# Side-chain changes in a minibinder against a Lactococcus IrrE N-terminal-like domain-containing protein

The target is the IrrE N-terminal-like domain-containing protein from Lactococcus.

Target sequence: MKSVQEILQETGCTIIWNHSNAKGLYIKELNCIYLSLDYEELETKSFLYHECGHLLSEDTKAQLKSVELKQERKANDFMIGACIDEVAPDYEDCPYLLTACEIISRFNLPEKLFDDITVAIKNYLVKHNWVS

Starting binder sequence: QPGPPRVVRRRTIGPNKVEVSVYEKENLDEPLDTFIIELPPGLAPDVNDEFELSADDWDEIYAIADRGGLSLMGGVKALLLARLKREAEAAQ

Computed backbone of the complex, before any changes:
């Protein structure tokens, strides 16, 4: 399970930080990720995790909507896993407080991801024997 | 021919972060753009300098922008990113 820092080191991907309404953008041709300076720390981390999902898949602009949706789903799955990994250690003594609502609130994630986040948390708790 | 005269200022602001400002040569009071380049972990840039983009730099910028479908400033950013990365790799 690779961390974001390991991914960036292994791929040589560079980050450009600028003031932008766009939250983040992965550009394969430049091997770089653009991130906005205009968001809170945890929100910004979630944007980075999402773009790292695109980086790992080497995504380019899709011409078919079905391909675009698959790319976004994979990037969101990576982001969700990384967000959980980021905060889960804080809940080792109180795993019942690690909920989808908590993750959404801390990272300001879209509510439509609620079910995906719920499944990811359950998988995390099982993997770490916090609810067996 | 070369592009418009541009001055670049670069300043290391963290272990792997460099702040870059691009100016019109005739107006150094306000940058056209300021951005931060964050290099991959393990590279340690150390810059605090000012330079004008050369004719050779502009040739490369136009090629990058055309190849990538980027704006002219996008091409400038791409050139400066690549240059900083090469410098940091060479210095390690």
């Amino acid at each position: 399970m690779k961390s974001v820092q390991e991914i960036l080191q292994e791929t040589g991907c560079t980050i450009i930080w600028n003031h932008s309404n766009a939250k983040g953008l992965y550009i394969k041709e430049l091997n770089c990720i653009y991130l906005s300076l205009d968001y809170e720390e945890l929100e910004t981390k979630s944007f980075l995790y999402h773009e790292c999902g695109h980086l790992l898949s080497e995504d380019t602009k899709a011409q078919l909507k079905s391909v675009e949706l698959k790319q976004e789903r994979k990037a969101n799955d990576f982001m969700i896993g990384a967000c959980i990994d980021e905060v889960a250690p804080d809940y080792e003594d109180c795993p019942y407080l690690l909920t989808a609502c908590e993750i959404i609130s801390r990272f300001n994630l879209p509510e439509k991801l609620f079910d995906d986040i719920t499944v990811a948390i359950k998988n995390y708790l099982v993997k770490h024997n916090w609810v067996s | 021919q070369p592009g418009p005269p541009r001055v670049v200022r670069r300043r290391t602001i963290g272990p792997n972060k460099v702040e870059v400002s691009v100016y019109e040569k005739e107006n150094l009071d306000e940058p056209l753009d300021t951005f931060i380049i964050e290099l991959p972990p393990g590279l340690a840039p150390d810059v605090n300098d000012e330079f004008e983009l050369s004719a050779d730099d502009w040739d490369e910028i136009y090629a990058i922008a055309d190849r990538g479908g980027l704006s002219l400033m996008g091409g400038v950013k791409a050139l400066l990113l690549a240059r900083l990365k090469r410098e940091a790799e060479a210095a390690q």

Every structure and binding outcome described here is predicted by computation rather than measured.

## Strand 3, helix 2 and the periphery

Step 1 changes the binder by E38→K + A78→E. On strand 3, E38 pairs its backbone with target I15, packs against it and hydrogen-bonds to target W17; A78, on helix 2, grazes target L30. Predicted binding is far weaker, so the starting design remains the baseline. The model cannot place the variant reliably. Reversing the charge at position 38 may be responsible, but the two changes are not separated.

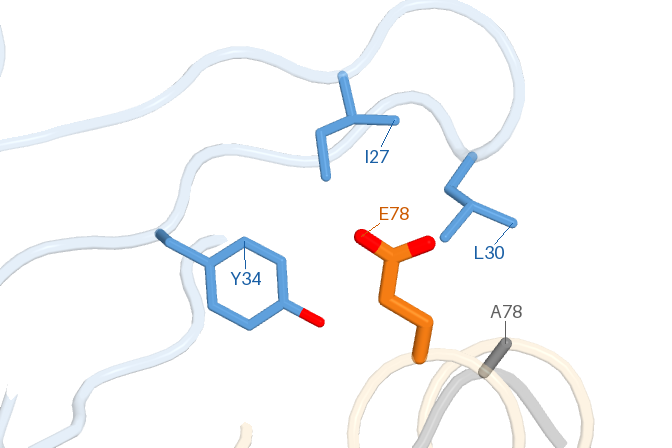
A78→E near target I27, L30 and Y34, with the old side chain gray, the new one orange and target residues blue. Only one of the repeated predictions is pictured each time, with dashes for its possible hydrogen bonds; the text goes by what most predictions agree on, which may be fewer bonds.

Step 2, F35→M, replaces a strand 3 ring that lightly touches target I16, W17 and N18. By the model, this variant is less likely to bind. No dependable arrangement emerges, perhaps because flexible methionine cannot stand in for a flat, rigid ring.

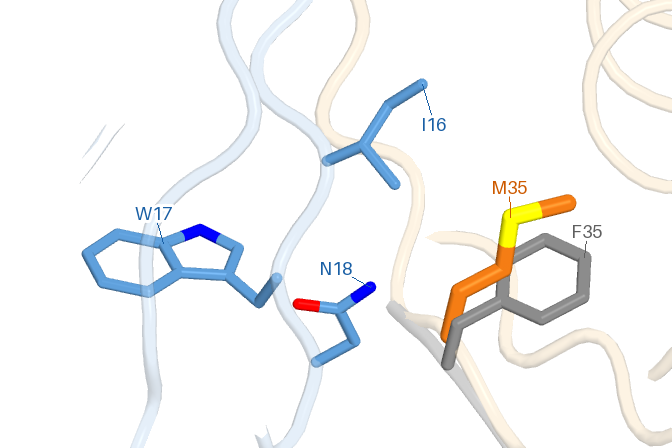
F35→M beside target I16, W17 and N18.

Step 3 makes S21→E on strand 2, where serine has no lasting contact with the target. Predicted binding is stronger, and the variant becomes the baseline. Glutamate forms no lasting contact either, leaving the gain unexplained.

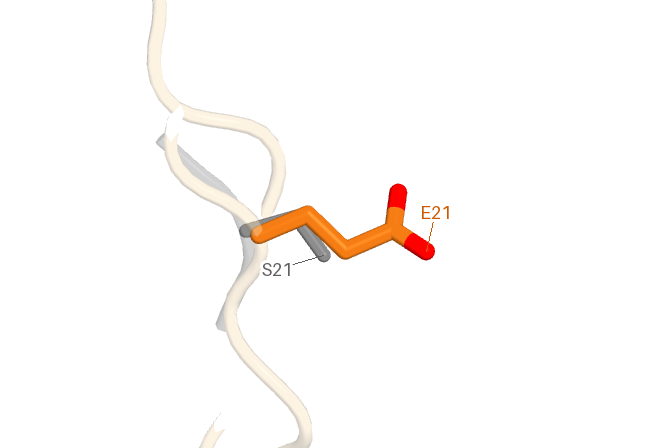
S21→E, with no target residue close enough to show.

In step 4, A78→L enlarges a helix 2 residue that now rests against target L30. Predicted binding weakens, and alanine stays. Leucine still meets L30, but binder F35 and P40 lose their packing on target I16 and T14, respectively, suggesting that the added bulk shifts the binder.

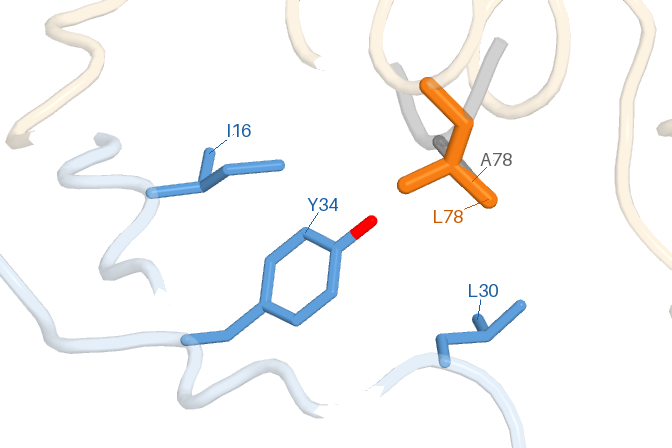
A78→L among target I16, L30 and Y34.

Step 5, Q1→N, shortens the binder's first side chain, which does not consistently reach the target. Predicted binding is essentially unchanged, and the baseline stands. Asparagine is similarly polar and similarly uninvolved.

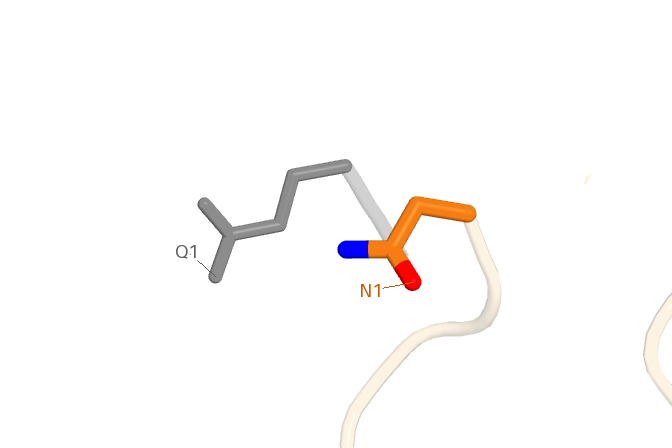
Q1→N, with no target residue nearby.

Step 6 introduces F35→E where the ring now lies against target I16 and N18. The model finds binding less likely, so F35 is kept. Glutamate retains only I16. Binder K85 gains a hydrogen bond to target T14, but the P40–P41 loop loses packing on target Q9, G12 and T14. A carboxylate probably replaces the broad aromatic face poorly.

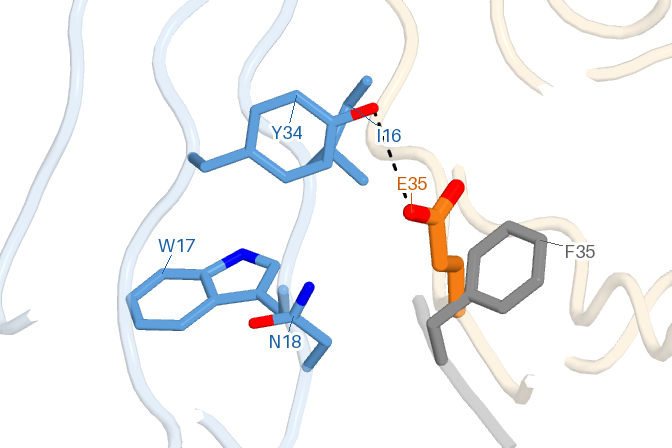
F35→E with target I16, W17, N18 and Y34.

## Helix 1 and the loop after strand 3

Step 7 combines P41→S + G68→F. Loop residue P41 packs against target Q5, L8 and Q9, while G68, on helix 1, has no regular partner. Binding becomes more likely by the model, and both changes enter the baseline. Serine only brushes Q9, whereas phenylalanine covers target I27, E29 and L30, plausibly burying nonpolar surface. Binder K77 and L81 gain packing on target Y34 and C32, respectively, and K85 loses its hydrogen bond to the target G12 backbone. This step alone cannot apportion the credit.

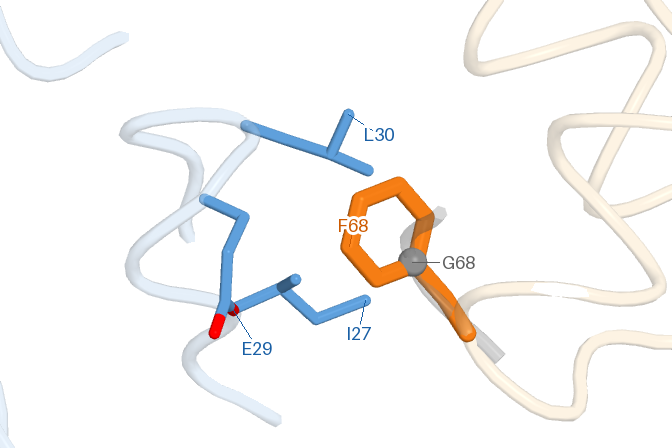
G68→F beside target I27, E29 and L30.

Step 8 makes E38→L + P40→I. E38 holds target I15 and W17, and loop residue P40 sits against target Q9 and G12. The variant is far less likely to bind, by the model, and is dropped. Its placement is uncertain. Losing glutamate's hydrogen-bonding group, proline's backbone restraint or both could account for this.

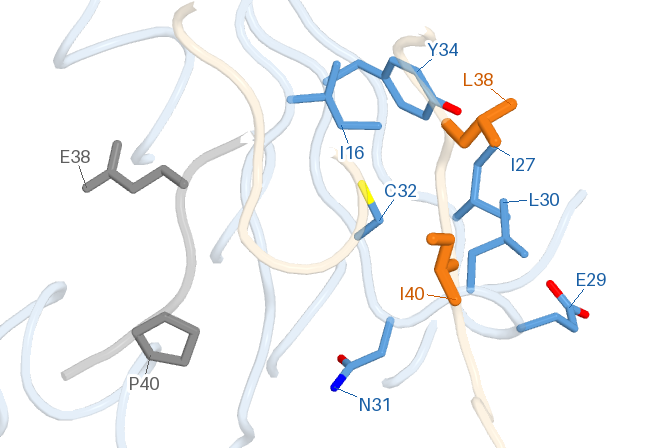
E38→L + P40→I, overlaid on the baseline pose, with target residues including I16, I27, L30 and Y34.

Step 9, F68→G, removes the ring from target I27, E29 and L30 while keeping binder S41. Predicted binding is weaker, so F68 stays. Glycine makes no stable contact, and binder K77 and P40 lose packing on target Y34 and G12, although S41 and A78 settle against target Q9 and L30. This isolates a contribution from F68, probably through hydrophobic burial.

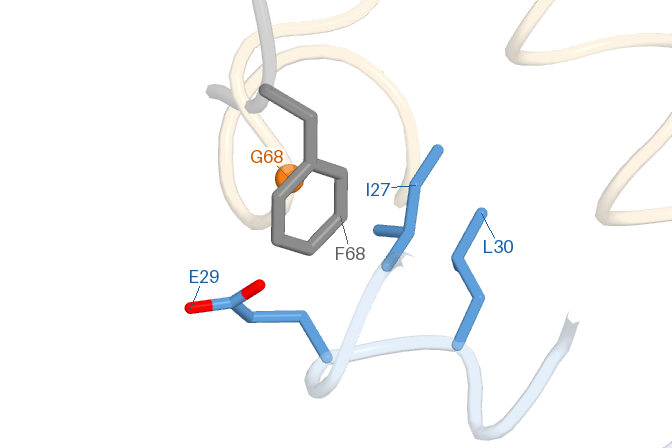
F68→G opposite target I27, E29 and L30.

Step 10 pairs P40→R + F68→Y, altering the proline against target Q9 and G12 and the ring against target I27, E29 and L30. Modelled binding weakens, and neither change is retained. Tyrosine keeps the same partners. Arginine hydrogen-bonds to target Q5 and lies along L8 and C13, while binder K85 bonds to target T14. A looser loop or a poorly accommodated hydroxyl may outweigh these additions.

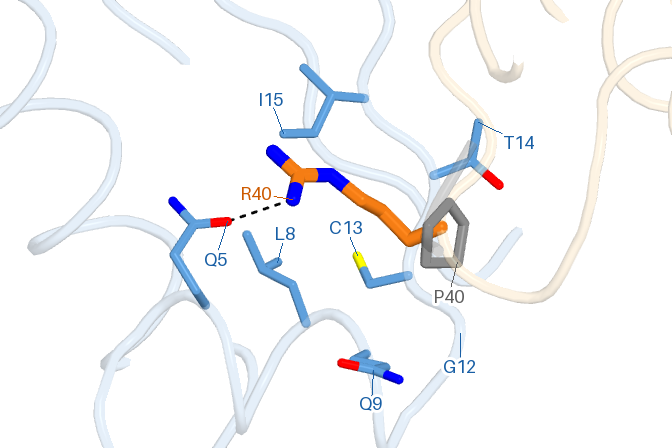
P40→R near target residues including Q5, L8, Q9, G12 and C13.

## Along strand 3 and its loop

Step 11, F35→L, puts an aliphatic side chain in place of the ring touching target I16 and N18. Predicted binding is much weaker, and the baseline holds. Like glutamate, leucine keeps I16 but loses N18; binder K85 gains a hydrogen bond to the target N31 backbone. With methionine also unfavorable, ring shape seems to matter beyond hydrophobicity, though the contacts do not explain why leucine fares worst.

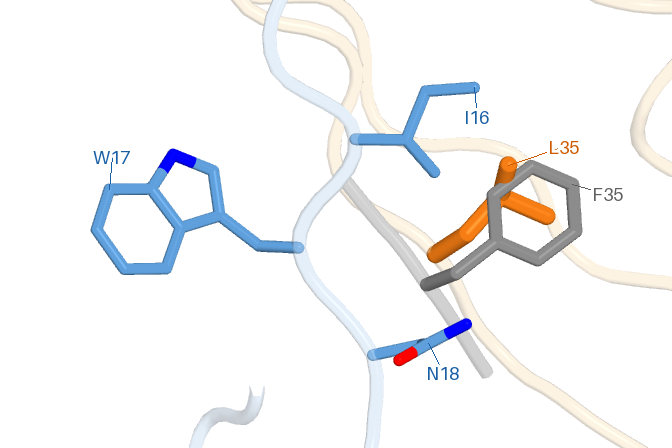
F35→L next to target I16, W17 and N18.

In step 12, S41→D adds charge to a loop residue that just reaches target Q9. By the model, binding is less likely, and serine remains. A backbone hydrogen bond to Q9 appears, but it may not repay the cost of partly shielding a carboxylate from water.

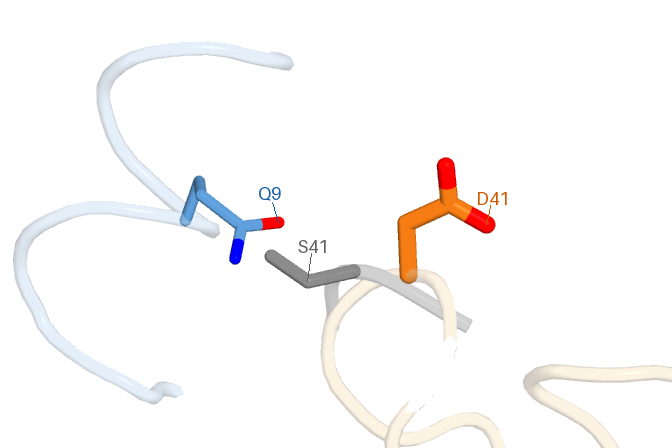
S41→D beside target Q9.

Step 13 makes L32→E at a strand 3 position with no persistent target contact. Predicted binding strengthens, and E32 joins the baseline. Glutamate also stays out of the interface, and binder F35 loses its packing on target I16, so the contacts offer no explanation. A polar residue may simply suit this position better.

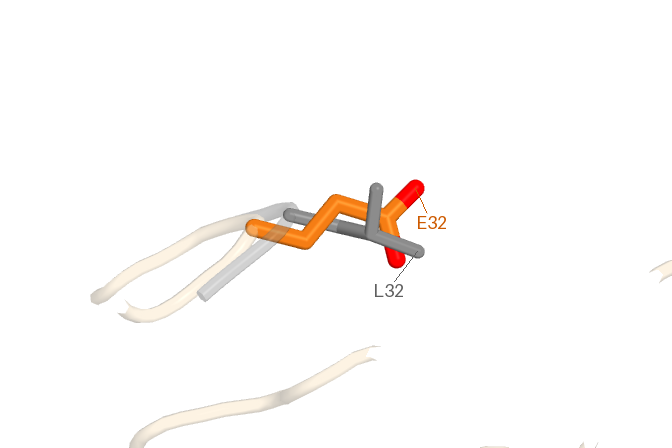
L32→E, with no target residue in range.

Step 14 applies E38→W + R67→W. E38 engages target I15 and W17, while R67, on helix 1, skims target E29. The model rates binding far less likely, and both changes are discarded. No convincing complex forms. Every variant lacking E38 behaves this way, which implicates that residue, although each carries a second change.

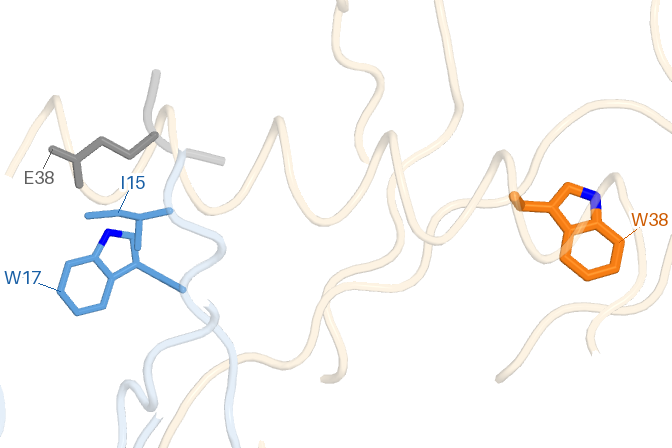
E38→W, overlaid on the baseline pose, with target I15 and W17.

Step 15, S41→P, restores proline where serine now makes a backbone hydrogen bond to target Q9. Weaker predicted binding follows, and S41 is kept. Proline packs on target L8 and Q9 without that bond. Binder P40 reaches target C13 and K85 bonds to the target G12 backbone, but binder L39 and K85 lose packing on target T14. Since aspartate also fares worse, a small, neutral, adaptable residue appears to suit this position.

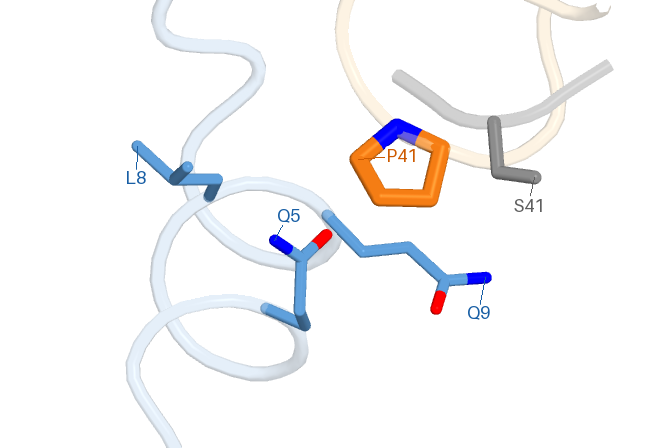
S41→P near target Q5, L8 and Q9.

Step 16 makes I37→M on strand 3, where isoleucine has only glancing contact with target I15. The variant is less likely to bind, by the model, and is set aside. Methionine touches I15 just as lightly, and binder K85 gains a hydrogen bond to the target L30 backbone. The contacts explain little; β-branched isoleucine may support the strand better.

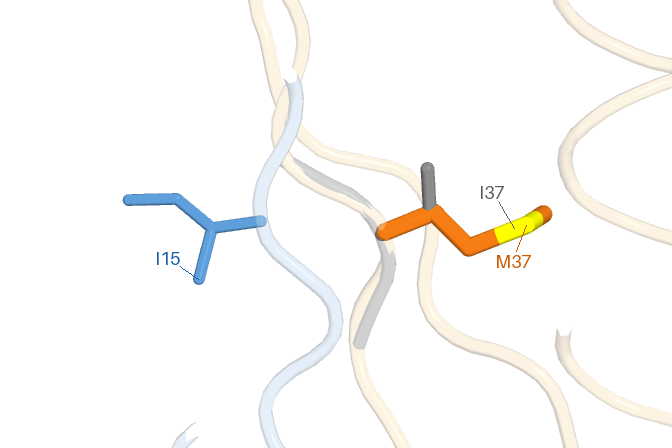
I37→M beside target I15.

## The face of helix 2

Step 17, L81→A, trims a helix 2 side chain packed against target T14, I16 and C32. Predicted binding is stronger, and the change is adopted. Alanine keeps only I16. Binder P40 gains target C13 and K85 regains its hydrogen bond to the target G12 backbone, while L39 leaves target T14. The smaller residue may let the helix seat more comfortably.

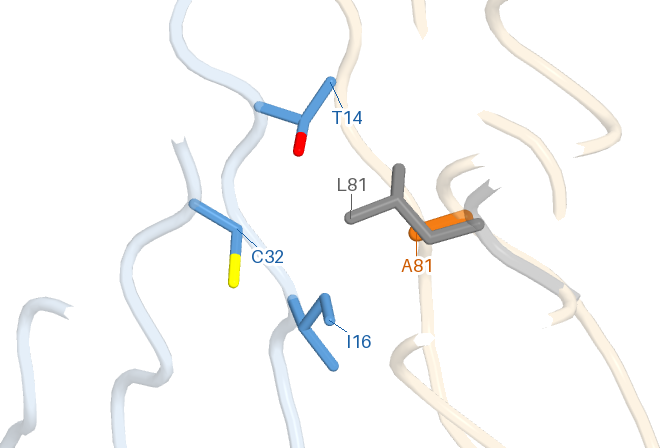
L81→A facing target T14, I16 and C32.

## The interface as a whole

The best design in the series carries S21→E + L32→E + P41→S + G68→F + L81→A, and its predicted binding is far stronger than that of the starting design.

Its sequence is: QPGPPRVVRRRTIGPNKVEVEVYEKENLDEPEDTFIIELPSGLAPDVNDEFELSADDWDEIYAIADRFGLSLMGGVKALLAARLKREAEAAQ

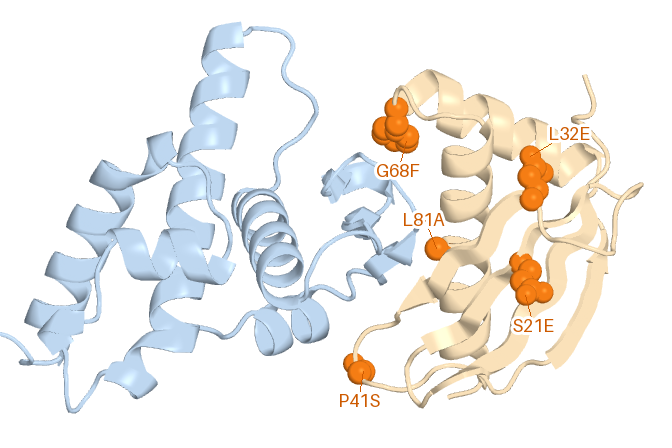
The final complex, with the target pale blue, the binder pale orange and side chains that differ from the start as orange spheres.

The predictions favor a binder strand that pairs through I36 and E38 with target W17 and I15. On that strand, they prefer phenylalanine at 35 against target N18, isoleucine at 37 and probably glutamate at 38 to hydrogen-bond with W17. In the following loop, P40 packs against target L8, G12 and C13, and serine is preferred at 41.

They also favor phenylalanine at binder position 68, covering target I27, E29 and L30, with binder L70 sharing I27. On helix 2, alanine does better than leucine at both 78 and 81. Nearby, binder G74 makes a backbone hydrogen bond to target Y34, K77 lies across target I16, N18 and Y34, and K85 bonds to the target G12 backbone. Glutamates at binder positions 21 and 32 help without steady contact.

The model disfavors replacing the ring at 35, removing the ring at 68, adding bulk at 78 or 81, and placing aspartate or proline at 41. Replacing E38 or P40 also looks unfavorable, although that evidence comes only from paired changes.